# Side-chain swaps in a minibinder against an RNA 2',3'-cyclic phosphodiesterase

An arginine on a strand of the target, an RNA 2',3'-cyclic phosphodiesterase from Bacteria candidate phyla, faced the first helix of this 70-residue minibinder. Structures and outcomes alike were computed, and none was measured.

Target sequence: MRTFLAVEIPGHIRKKINNFIEEEKSKELPIKWVKFENLHITLKFLAEIDENKKEEIIPVIKELCKKYVRFNMNFVGLGCFPDSRNPRVLWIGVAQGNEILCNIARELEENLVQFGFKKEKRFHAHLTIGRIKKFCKVDDILAKNIDTEIFSVDSIVLFKSKLKPEGPIYQELEKFTLSSSATS

Starting binder: NNPAFFGELTGEERENMYELFVDEIKEYKEKGFSKKEIKDALKEHYGSFIIPEEFKEIVDEAFEEWKKQQ

In silico complex, binder last:
């Protein structure tokens, strides 16, 4: 099963982002926009794993998550990967909570390497909103302003990704609750 | 020259390309293009910033996924 670890985005935050997406759809650019239900932040893509591997990593991730207190996050600003000269992915950046996300991502890499997961070279906290199908200029989109109110991140989720003709469908396999308060 | 994709892709970047390739294959197949024509088009659009072996793997996986959906 193809799997990834992610932060879920509350419905009211996703609604604001989706309203921006719907406005940009009118430009009819060659962009595959991310569906409302699929908006998320990926922490680590695990790729194909079996049931045994899933069972092995769950306790490790659970213990990691106990080290982190629930935290605040918001989204500010637009960007693209790799860069605006040949853009392939449009995203919204993380402002508050960015350092905490990067720390969680780094610890996931460090703790999962023992199970054969490749350590990633880089992590950049972002919310993907669209994938560019063929070259088009996105500078006008990138120049727009978007931000969101602050919301709480209370958990990390292990998702299964199933690709359907109408796009990916994400199924929750496990939810890892962050600590409700600092415990020293 | 594309510094963010020069060299090995991250797992998330690779998954993004995989999903995009499945969608592209679907669209081209609906238009009646051959597998070879589709591979050539994907290579023209994406091949310059993905390691050739990785590109081939992603394309092959995307065709297998499209085939499963038929």
């Amino acid at each position: 099963m193809r799997t990834f670890l992610a932060v879920e985005i509350p419905g009211h935050i996703r609604k604001k982002i989706n309203n921006f997406i719907e406005e940009e759809k009118s430009k009819e650019l060659p962009i595959k926009w991310v569906k409302f239900e699929n908006l998320h932040i990926t922490l680590k893509f695990l790729a194909e794993i079996d049931e045994n591997k899933k069972e092995e990593i769950i306790p490790v991730i659970k213990e990691l998550c106990k080290k982190y207190v629930r935290f605040n996050m918001n989204f500010v600003g637009l960007g693209c990967f790799p860069d605006s000269r040949n853009p392939r992915v449009l995203w919204i950046g993380v402002a508050q909570g960015n350092e905490i996300l990067c720390n969680i991502a780094r610890e996931l890499e460090e703790n999962l390497v023992q199970f054969g997961f490749k350590k990633e070279k880089r992590f950049h906290a972002h919310l993907t909103i669209g994938r560019i199908k063929k070259f088009c200029k996105v500078d006008d989109i990138l120049a727009k302003n978007i931000d969101t109110e602050i919301f709480s991140v209370d958990s990390i989720v292990l998702f299964k990704s199933k690709l359907k003709p109408e796009g990916p469908i994400y199924q929750e396999l496990e939810k890892f609750t962050l600590s409700s308060s600092a415990t020293s | 020259n594309n510094p963010a994709f020069f060299g090995e892709l991250t797992g998330e970047e690779r998954e993004n390309m995989y999903e995009l390739f499945v969608d592209e294959i679907k669209e081209y197949k609906e238009k009646g293009f051959s597998k070879k024509e589709i591979k050539d088009a994907l290579k023209e659009h994406y091949g310059s910033f993905i390691i050739p072996e990785e590109f081939k793997e992603i394309v092959d996986e995307a065709f297998e996924e499209w085939k499963k959906q038929q």

That arginine, Arg131, belonged to a basic surface that included the target's Arg2, Lys32, Arg88 and Lys133. Every swap below was in the binder, made on the best design so far.

## Lys26Arg

Of the starting design and the Lys26Arg variant, the variant was the better predicted binder. Both residues hydrogen-bonded from helix 1 to the backbone of target Pro165, but arginine also lay against the proline, perhaps helped by its broad, flat tip. Binder Gln69 lost contact with that proline, while binder Asp23 gained a salt bridge to target Lys133. The swap was kept.

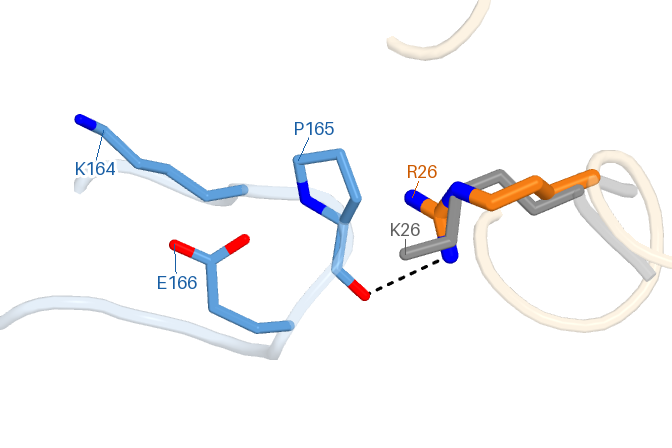
Lys26Arg near target Lys164, Pro165 and Glu166, with the old side chain gray, the new one orange and target residues blue. The close-ups each come from a single predicted structure, whose polar contacts are dashed; some don't hold up in repeat predictions, and the text doesn't count them.

## Glu13Gln

Versus the best design so far, Glu13Gln was predicted to bind far worse. The helix 1 glutamate had only grazed target Arg122, and the variant could not be placed reliably on the target. So faint a contact did not explain the drop. Glu13 stayed.

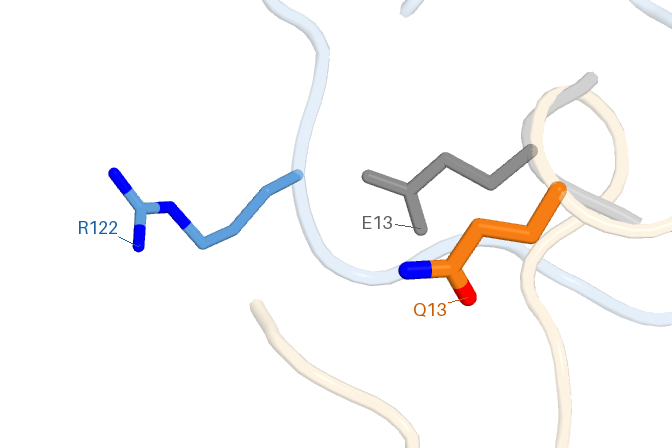
Glu13Gln beside target Arg122.

## Leu20Ile

Leu20Ile made the modelled interaction weaker and was dropped. Leucine had rested on target Arg131, Ile132 and Lys133, whereas isoleucine made no lasting contact, and binder Asp23 lost its salt bridge to Lys133. Isoleucine is similarly hydrophobic but branches nearer the backbone, so shape probably mattered at this helix 1 position.

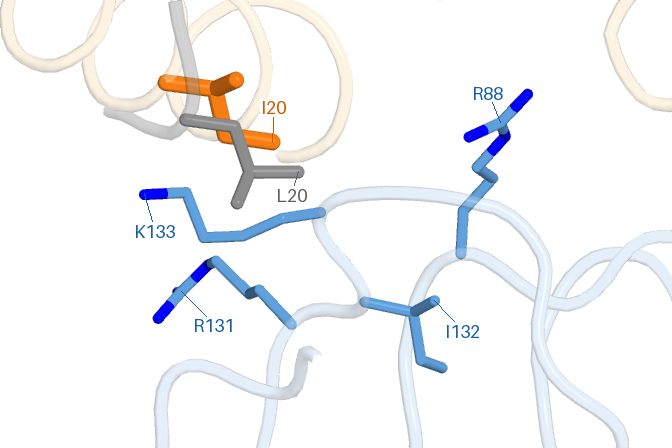
Leu20Ile with target Arg88, Arg131, Ile132 and Lys133.

## Phe6Asn

The Phe6Asn swap was about neutral for predicted affinity. In the N-terminal loop, phenylalanine had no consistent partner, and asparagine merely brushed target Arg122. Binder Phe5 gained contact with target Arg88, while binder Asn16 lost its packing on target Val89 and binder Glu19 its salt bridge to Arg131. The swap was not adopted.

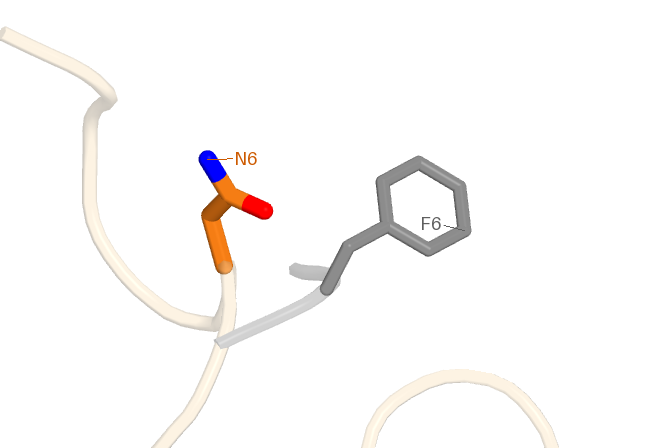
Phe6Asn, with no target residue close enough to draw.

## Ala4Thr, Tyr18Arg and Leu20Phe

Once Ala4Thr, Tyr18Arg and Leu20Phe were made, the computed interaction was severely undermined, and no trustworthy pose emerged. Ala4 had only skimmed target Arg122, but Tyr18 had packed against target Arg2 and Leu163, and Leu20 against target Arg131 through Lys133. Charge repulsion near Arg2 or extra bulk at position 20 could have contributed, though no swap could be blamed alone. All three were discarded.

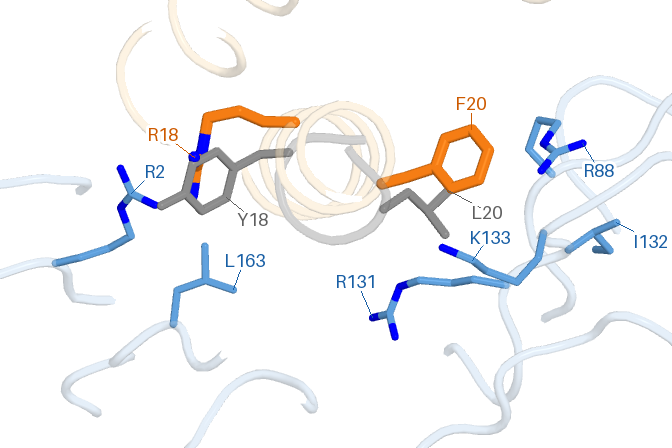
Leu20Phe and Tyr18Arg with target Arg2, Arg88, Arg131, Ile132, Lys133 and Leu163.

## Pro3Val

With Pro3Val, the binder was predicted to hold the target less firmly. The loop proline had lightly touched target Arg122, and valine found no stable partner. Binder Tyr18 lost contact with target Leu163, and binder Arg26 came near the like-charged target Lys32. Proline's rigidity may have helped set the pose, and it was retained.

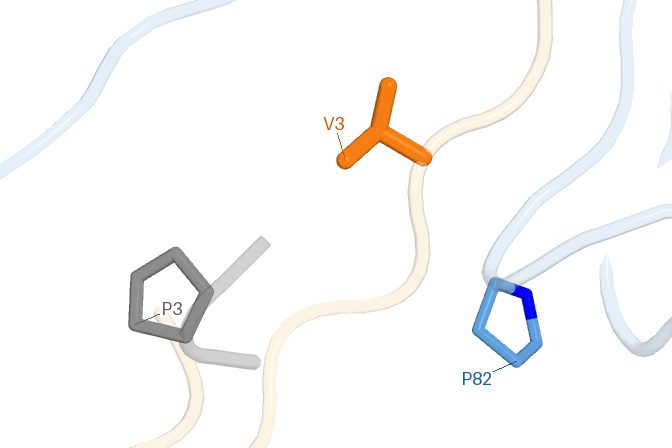
Pro3Val near target Pro82, with the old binder laid onto the new pose.

## Asn16Gln, Glu24Asn and Glu27Asp

The variant combining Asn16Gln, Glu24Asn and Glu27Asp was a better predicted binder than the best design so far. All three lay in helix 1. The longer Gln16 still packed on target Val89 and Arg131, but hydrogen-bonded to Thr128 instead of Arg131. Asn24 replaced packing on target Lys133 with a hydrogen bond to its backbone, and Asp27 preserved the salt bridge to that lysine.

Binder Gln69 regained target Pro165, while binder Tyr18 lost target Arg2. The three swaps went forward together, their separate contributions unknown.

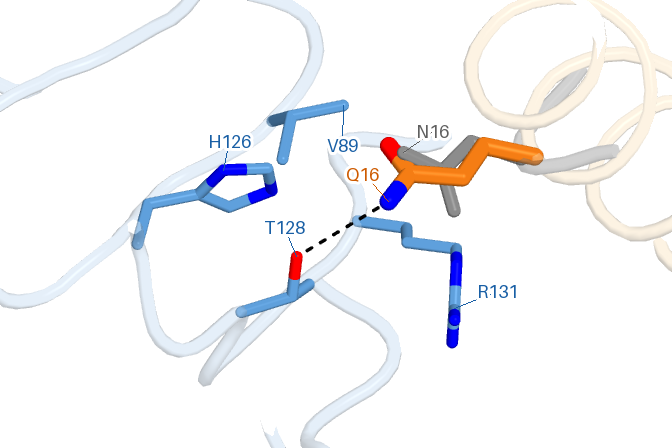
Asn16Gln with target Val89, His126, Thr128 and Arg131.

## Phe6Asn on the updated design

On this background, Phe6Asn was predicted to bind better and was kept. Phenylalanine had grazed target Pro82, and asparagine made no persistent contact. However, binder Leu9, Met17 and Phe49 gained packing on target Phe81, Arg88 and Pro82, respectively, while binder Glu8 lost its salt bridge to target Lys118. Given the earlier neutral result, the benefit was probably indirect and dependent on the surrounding sequence.

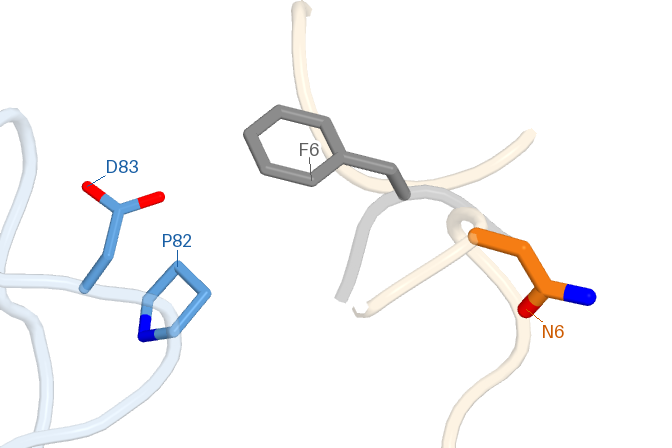
Phe6Asn near target Pro82 and Asp83.

## Leu20Asp

Relative to the best design so far, Leu20Asp weakened the modelled interaction. Aspartate touched target Arg131 and formed a salt bridge with it, but gave up leucine's packing on Lys133. Despite new contacts from binder Asn2 and His45, binder Leu9 and Glu13 left target Phe81, and binder Gln16 left target Val89. A complementary charge apparently could not replace leucine's nonpolar fit, so Leu20 stayed.

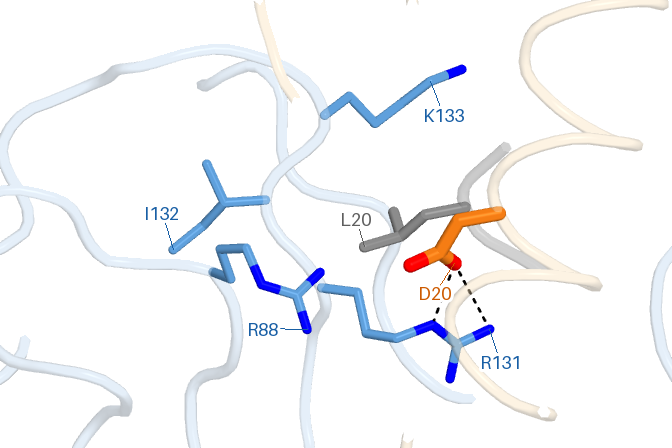
Leu20Asp with target Arg88, Arg131, Ile132 and Lys133.

## Glu13Gln and His45Asp

Together, Glu13Gln and His45Asp enhanced predicted affinity, and both were carried forward. Gln13 stayed against target Phe81 and turned a salt bridge with Arg122 into a hydrogen bond. In helix 2, Asp45 kept histidine's backbone hydrogen bond to target Arg88, added another to Asn86, and paired its charge with Arg88. New contacts also joined binder Asn2 to the backbone of target Cys80, Met17 to Phe81, and Tyr46 to Arg88.

An acid plausibly suited this basic patch, but neither swap could take sole credit. Glu13Gln had fared badly alone on an earlier background, so its effect seemed to depend on context.

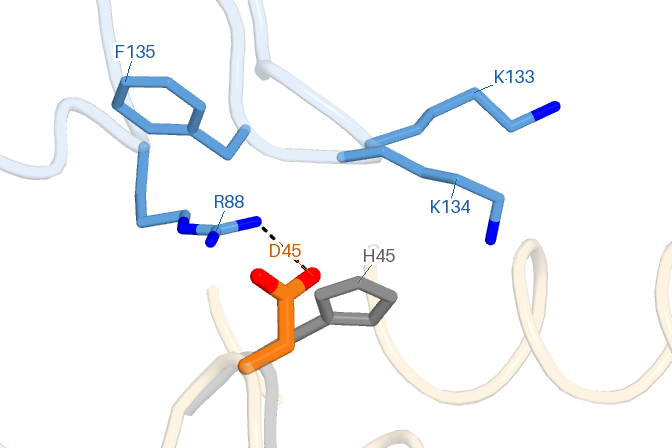
His45Asp with target Arg88, Lys133, Lys134 and Phe135.

## Ala4Pro

Once Ala4Pro was made, the computed interaction remained about as strong. Neither residue engaged the target consistently from this loop position, so a stiffer backbone seemingly offered little. Ala4 remained.

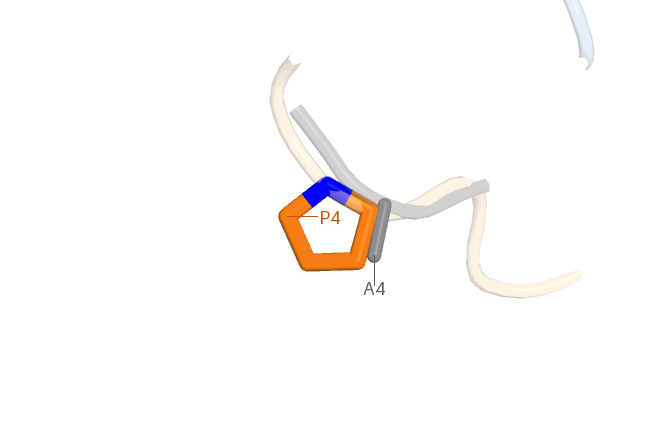
Ala4Pro, with no target residue near enough to show.

## Glu19Ile

With Glu19Ile, the binder was expected to hold the target more firmly, and the swap was adopted. The helix 1 glutamate had formed a salt bridge with target Arg131 and touched Leu163, whereas isoleucine packed against both. Binder Gln16 also exchanged packing on Arg131 for a hydrogen bond. Arginine has a hydrocarbon stem, and covering it alongside a leucine may have been worth more than the ion pair.

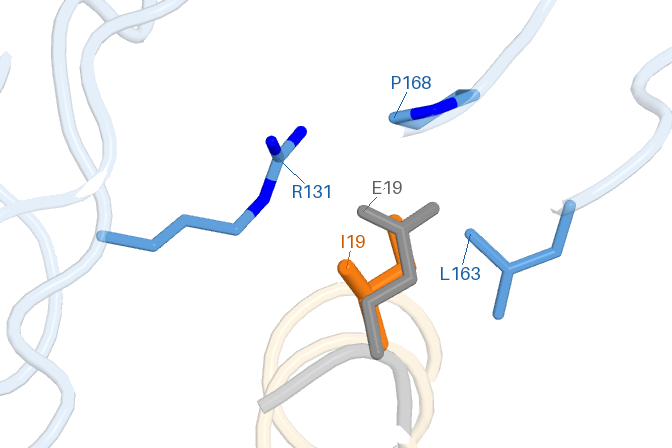
Glu19Ile with target Arg131, Leu163 and Pro168.

## Gln16Asp

Between Gln16Asp and the best design so far, neither was clearly the better predicted binder. Aspartate kept the packing on target Val89 but replaced hydrogen bonds to Thr128 and Arg131 with a salt bridge to Arg131. The trade appeared roughly even, and Gln16 stayed.

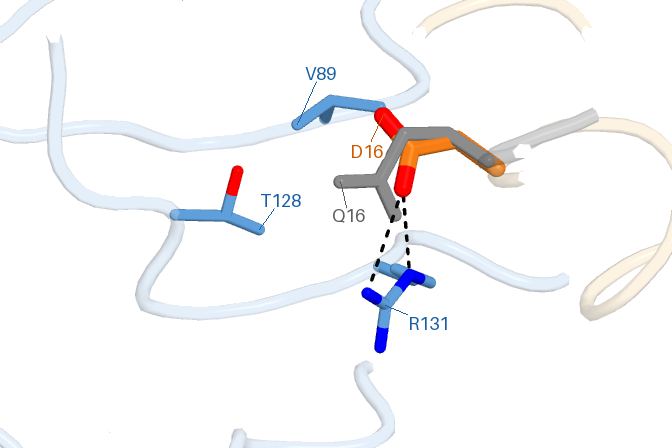
Gln16Asp with target Val89, Thr128 and Arg131.

## Leu20Trp

Leu20Trp was predicted to bind far worse than the best design so far. Leucine had contacted target Arg88, Arg131 and Lys133, while tryptophan lay on Ile132 and Lys133, abandoning both arginines. Binder Tyr46 lost its hydrogen bond to Arg88, although the backbone of binder Ala4 gained one to target Arg122. The large ring probably fitted this space poorly, and the swap was dropped.

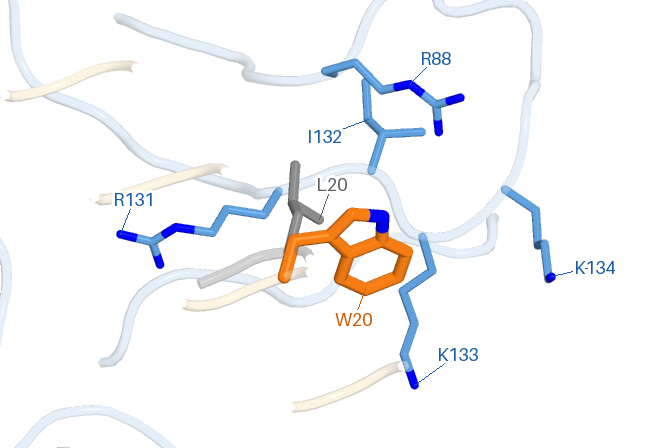
Leu20Trp with target Arg88, Arg131, Ile132, Lys133 and Lys134.

## Gln13Leu

Gln13Leu made the modelled interaction weaker and was not kept. Leucine packed on target Phe81 as glutamine had, but binder Leu9 and Met17 lost that ring while binder Pro3 gained it. Binder Asp45 gained a salt bridge to target Arg88 and lost its backbone hydrogen bond to Asn86. The branched side chain may have disturbed its neighbors' packing.

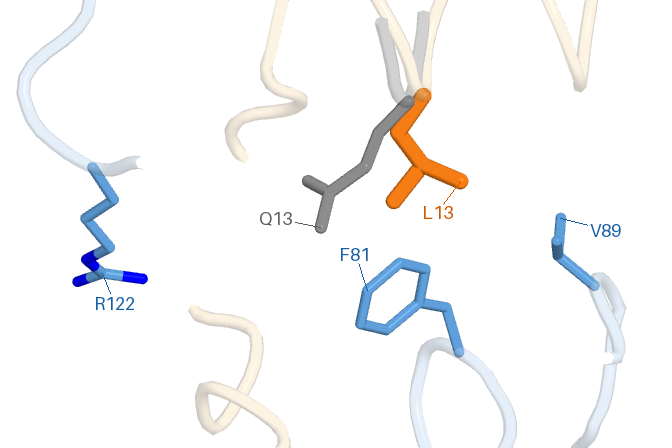
Gln13Leu with target Phe81, Val89 and Arg122.

## What the target wants from a binder

The best design overall carried Phe6Asn, Glu13Gln, Asn16Gln, Glu19Ile, Glu24Asn, Lys26Arg, Glu27Asp and His45Asp. It was predicted to bind far better than the start, with a confidently modelled interface.

Final binder: NNPAFNGELTGEQREQMYILFVDNIRDYKEKGFSKKEIKDALKEDYGSFIIPEEFKEIVDEAFEEWKKQQ

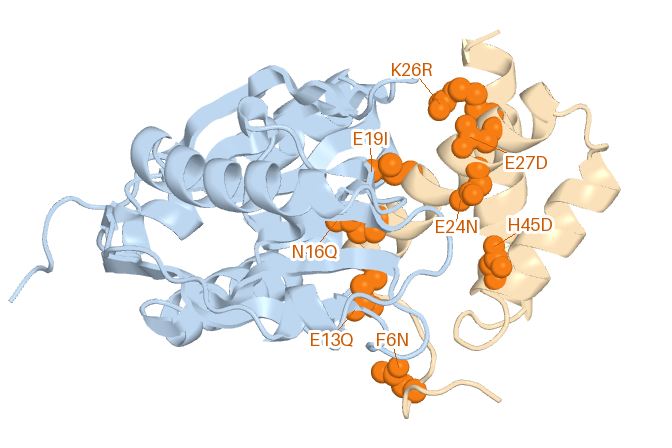
The final complex, with the target pale blue, the binder pale orange and side chains that differ from the start as orange spheres.

The predictions favored nonpolar packing around target Arg131, with binder Ile19 reaching toward Leu163 and binder Leu20 spanning Arg88 and Lys133. At binder position 16, glutamine and aspartate served about equally as polar partners for Arg131. Arginine was preferred over lysine at binder position 26, against target Pro165.

Other contacts were not tested individually. Binder Leu9, Met17 and Phe49 gathered on target Phe81, and binder Tyr18 and Val22 covered target Leu163. Binder Glu15, Asp23 and Asp27 paired with target Arg2, Lys32 and Lys133, respectively, while binder Asn24, Asp45 and Tyr46 supplied hydrogen bonds.

The predictions argued against making binder position 20 β-branched, acidic or bulky and aromatic, and against valine at position 3 or leucine at 13. They favored Asn6 and Gln13 only in context. Despite the target's basic surface, they favored a close-fitting hydrophobic side chain over a salt bridge at both binder positions 19 and 20.